Engineer: The target is a GIY-YIG domain-containing protein from the Microgenomates group: MSWYLYITRCADGSLYTGITKNLVRRIREHNTDNKLGAKSLRYRRPVALAYYESFATQSEAARREKSIKRWTRKYKLKLIEGFILKNSC

The starting antibody Fv is: VH: QVQLEQSGAEVKKPGSSVKVSCKASGPTSTIYIVSWVRQAPGQGLEWMGRIVAKLGKTNYAQKFQGRVTFTADKSTATSYMELRSLKSEDTAVYYCARNGPLTVSLSMDVWGLGTTVTVSS VL: DIVMTQSPLSLPVIPGEPASISCRSSQSVLLDEELSALDWYLQKPGQSPQLLIYLASLRASGVPDRFSGSGSGTDFTLTISRVEAEDVGVYYCLQNIKGKPPTFGGGTKLEIK

Analyst: Every structure here, and every gain, loss or tie in binding, is computed rather than measured.

Engineer: Numbering each chain sequentially, should heavy K57→M/light L58→N be considered a predicted gain?

Analyst: No, it is a large predicted loss. In CDR-H2, methionine settles against target C89, which lysine only grazes. But light L58, in CDR-L2, covers the target's helical V24 and I27, whereas asparagine just brushes I27. Light S57 also loses its hydrogen bond to target R28. Uncovering that hydrophobic patch may be the cost, though neither replacement is tested alone.

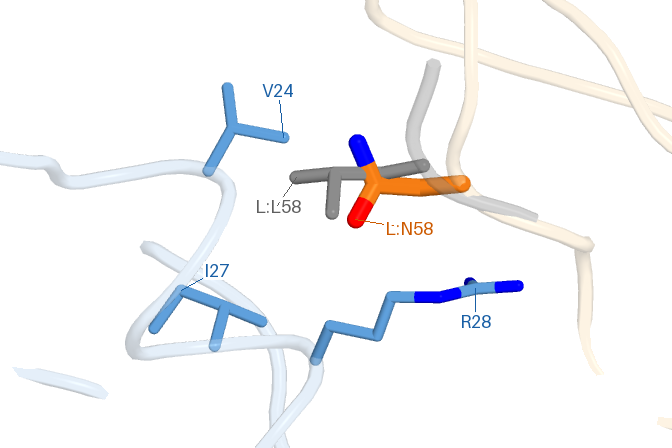
Light L58→N near target V24, I27 and R28, with the old side chain gray, the new one orange and target residues blue. In every panel, a dashed line is a polar contact in that particular model; some don't hold up in repeat predictions, and the text doesn't count them.

Engineer: If the binder carries heavy N59→I, does predicted binding get stronger?

Analyst: No, it stays about the same. This CDR-H2 position trades a faint touch on target S88 for packing against the terminal C89, apparently to little effect.

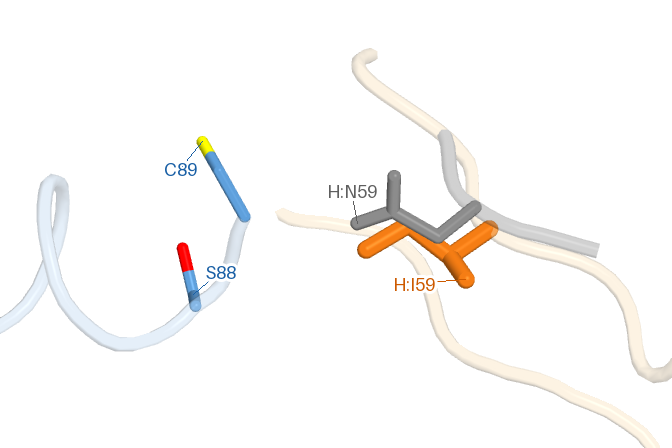
Heavy N59→I beside target S88 and C89.

Engineer: Tighter or looser in the model after heavy S29→F/K57→I?

Analyst: Looser. Position 29, in CDR-H1, has no stable target contact either way, and isoleucine gives up lysine's light touch on target S88 and C89. Such small contact changes leave the drop unexplained.

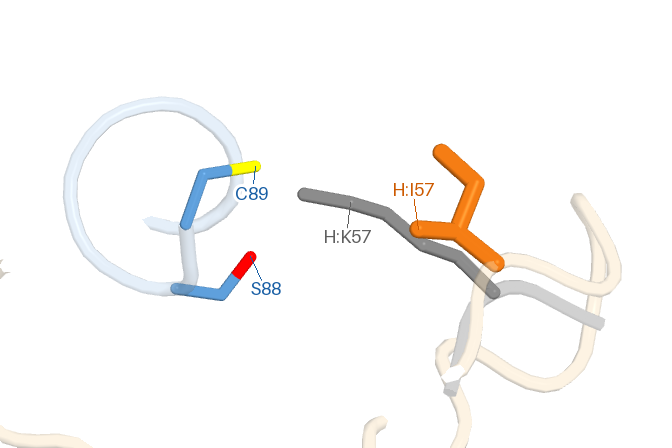
Heavy K57→I with target S88 and C89.

Engineer: Tell me whether light E34→Q/K98→P affects predicted binding.

Analyst: It seems to: binding improves, and this becomes the parent sequence. In CDR-L1, glutamine keeps glutamate's hydrogen bond to the target's L23 backbone and adds one to the K21 backbone, plausibly because an amide can donate as well as accept. In CDR-L3, proline rests on target N87 as lysine does, and may stiffen the loop, whose G99 now bonds backbone to backbone with target C89. The bond from light S57 to target R28 is lost. The credit belongs to the pair.

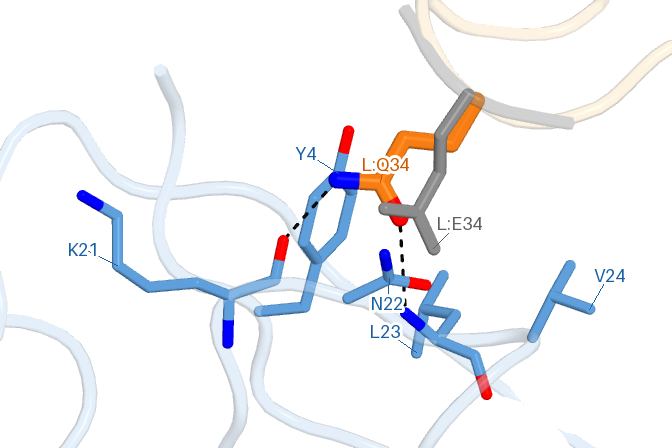
Light E34→Q among target Y4, K21, N22 and L23.

Engineer: With light P98→N/G99→W, is modelled binding tightened or loosened?

Analyst: Loosened, by the look of it. Asparagine gains a hydrogen bond to target N87, but tryptophan finds no lasting contact and glycine's bond to target C89 disappears. Heavy V104 also loses its backbone bond to N87. The proline-glycine pair may supply a shape that suits the target's tail.

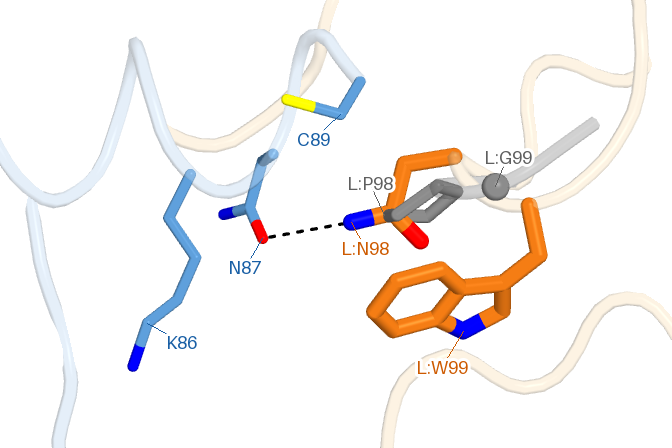
Light P98→N/G99→W near target N87 and C89.

Engineer: Does heavy T103→A/light L58→V count as a predicted gain?

Analyst: No, it loses binding. In CDR-H3, alanine sheds only faint contacts with target L49 and A50. Valine, shorter than leucine, leaves target I27 and hardly reaches V24, while light Q34 loses its bond to target L23. Leucine's reach probably matters, though again its replacement has company.

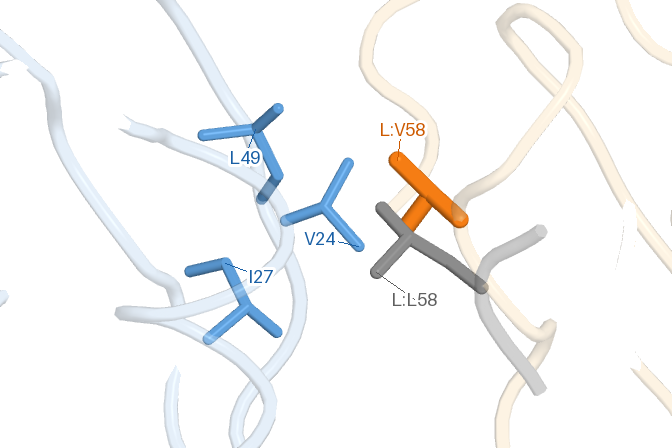
Light L58→V facing target V24, I27 and L49.

Engineer: Would heavy T103→V be expected to strengthen binding?

Analyst: No, it would stay about level. The similarly sized valine only skims target A48 and L49, so threonine's hydroxyl seems dispensable. Heavy P101 and V104 gain backbone bonds to target R9 and L49 respectively, without evident benefit.

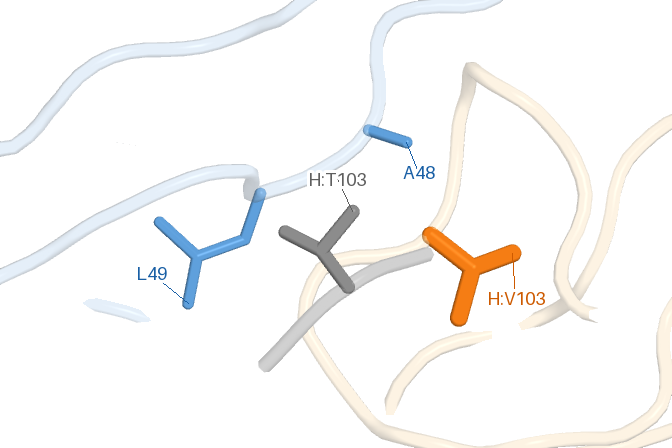
Heavy T103→V near target A48 and L49, with the old binder laid onto the new pose.

Engineer: Is the prediction tighter or looser after light Y54→R?

Analyst: Neither, really. This framework tyrosine hydrogen-bonds to the target's L49 backbone, while arginine holds no steady contact. Heavy V104 picks up a backbone bond to L49, which may compensate.

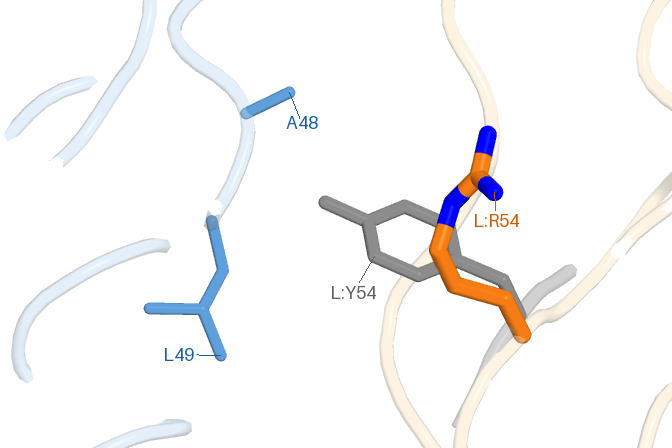
Light Y54→R beside target A48 and L49.

Engineer: Does heavy N99→F/T103→V affect computed binding?

Analyst: It doesn't appear to. In CDR-H3, phenylalanine drops asparagine's slight contact with target I84. Valine now nestles against target A50, I80 and I84, but the added packing brings no net gain.

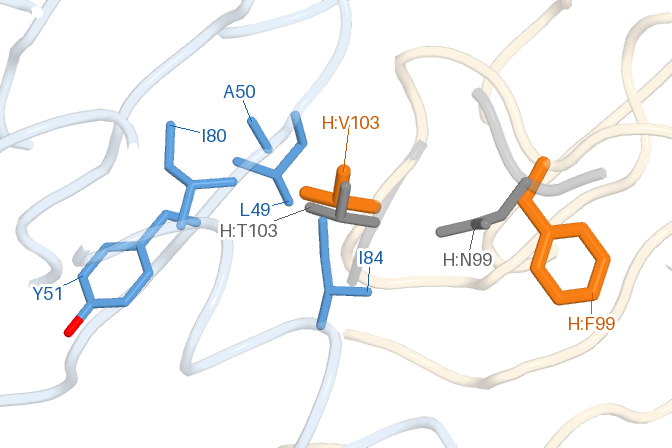
Heavy N99→F/T103→V near target A50, I80 and I84.

Engineer: Does light L35→P tighten or loosen the predicted binding?

Analyst: It loosens it sharply. This CDR-L1 leucine spans target L23 and Y52, and proline keeps only Y52. Light D32 and Q34 also lose their hydrogen bonds to target Y4 and L23 respectively. Proline probably both underfills the site and distorts the loop.

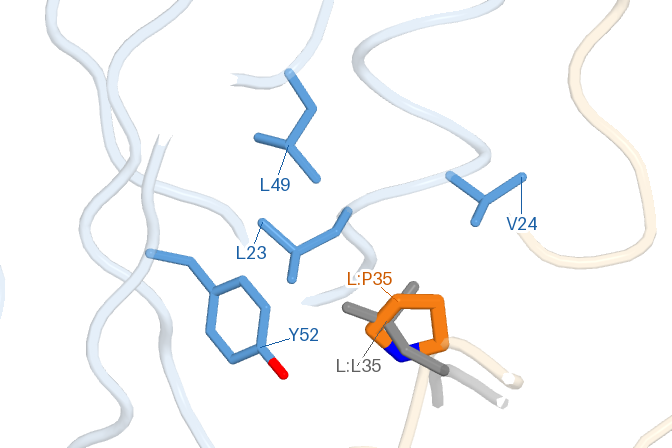
Light L35→P against target L23 and Y52.

Engineer: Should heavy V104→A be considered a gain in the model?

Analyst: Yes, it gains binding and joins the parent sequence. This CDR-H3 residue gives up target Y51 and Y52, keeps L49, A50, F83 and its bond to N87, and adds a backbone bond to L49. A smaller side chain may sit more comfortably against the target's strand. That bond also appears in neutral and losing rounds, so it cannot be the whole explanation.

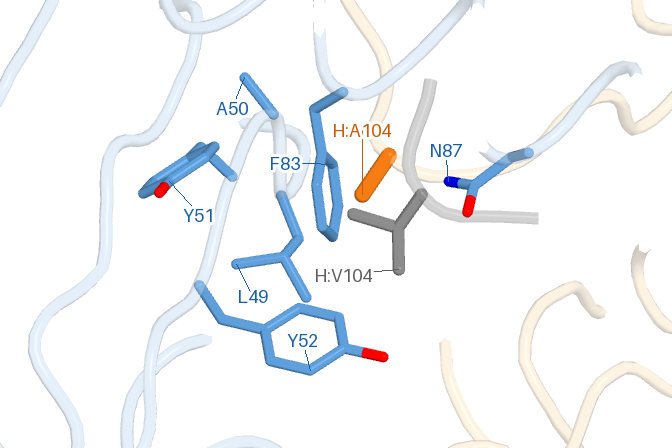
Heavy V104→A among target L49, A50, Y51, Y52, F83 and N87.

Engineer: With heavy L102→S/light I97→Y, would predicted binding strengthen?

Analyst: No, it would hardly move. Serine abandons leucine's packing on target R9, L77 and I80, while neighbouring heavy T103 gains a backbone bond to target L49, perhaps offsetting that. Light 97, in CDR-L3, makes no consistent contact as either residue.

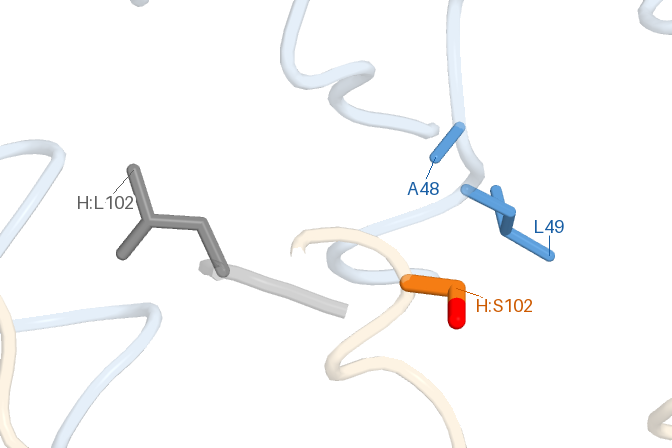
Heavy L102→S near target A48 and L49, with the old binder laid onto the new pose.

Engineer: Tighter or looser, as modelled, after heavy L106→N?

Analyst: Much the same. The CDR-H3 leucine lies against target N87 and S88, which asparagine merely grazes. Hydrophobic packing on these polar residues seems to contribute little.

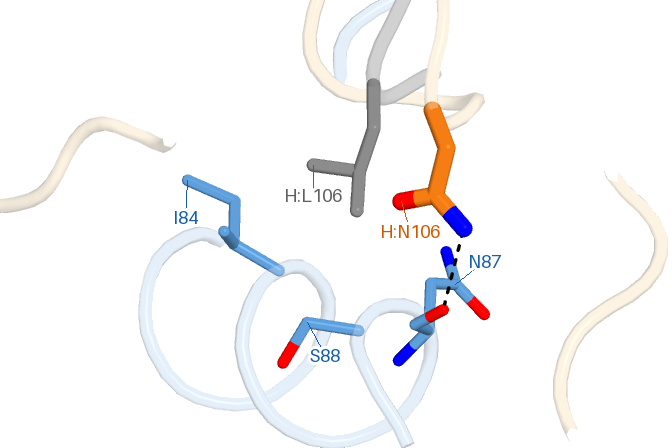
Heavy L106→N beside target N87 and S88.

Engineer: Tell me whether heavy P101→Q changes predicted binding.

Analyst: Apparently not. Glutamine keeps proline's packing on target R9 and adds a hydrogen bond to the target's C10 backbone. Losing proline's rigidity in CDR-H3 might cancel the benefit.

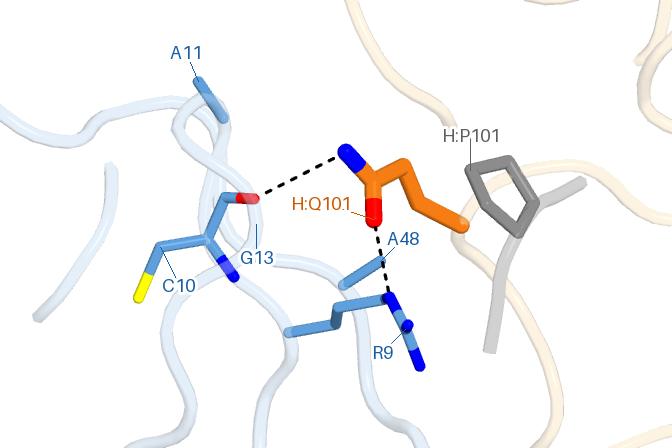
Heavy P101→Q near target R9 and C10.

Engineer: With light Q34→M/L35→W, is computed binding tightened or loosened?

Analyst: Greatly loosened. Methionine touches target N22 but cannot keep glutamine's bonds to the K21 and L23 backbone. Tryptophan adds target V24 and L49 to leucine's contacts, yet light E33 and Y54 lose their bonds to the backbone of target S2 and L49. Crowding, the missing amide or both could be responsible.

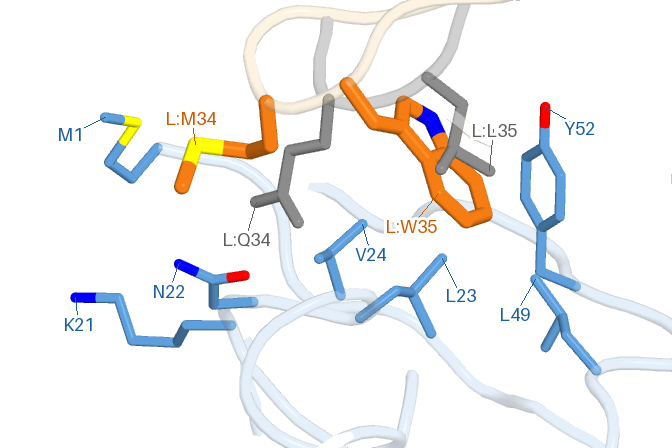
Light Q34→M/L35→W among target K21, N22, L23, V24, L49 and Y52.

Engineer: Which design comes out best overall?

Analyst: The one carrying light E34→Q/K98→P and heavy V104→A. It is predicted to bind far better than the start, with a confidently modelled interface: VH: QVQLEQSGAEVKKPGSSVKVSCKASGPTSTIYIVSWVRQAPGQGLEWMGRIVAKLGKTNYAQKFQGRVTFTADKSTATSYMELRSLKSEDTAVYYCARNGPLTASLSMDVWGLGTTVTVSS VL: DIVMTQSPLSLPVIPGEPASISCRSSQSVLLDEQLSALDWYLQKPGQSPQLLIYLASLRASGVPDRFSGSGSGTDFTLTISRVEAEDVGVYYCLQNIPGKPPTFGGGTKLEIK

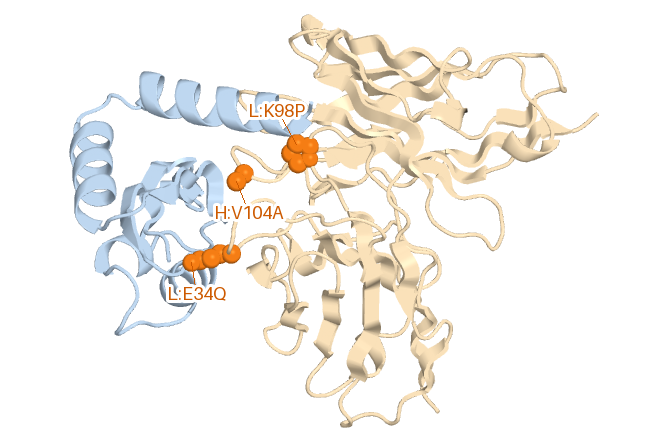
The final complex, target pale blue and binder pale orange, with side chains that differ from the start as orange spheres.

Engineer: What does this target want from a binder?

Analyst: The predictions favor leucines at light 35 and 58, covering target L23, Y52, V24 and I27, and polar CDR-L1 residues, D32, E33 and Q34, bonding to target Y4, S2 and the K21 and L23 backbone. They favor small alanine at heavy 104 against target L49, A50 and F83, and light P98 and G99 along the target's tail. Heavy I31, V52 and L55 cover target L85, and heavy R50 bonds to target S88, though no round tests them.

Heavy 59, 101, 103 and 106 tolerate single replacements without predicted gain. The predictions argue against proline at light 35 and, from paired replacements only, against shrinking light 58, losing the amide at light 34, or placing tryptophan at light 35 or 99.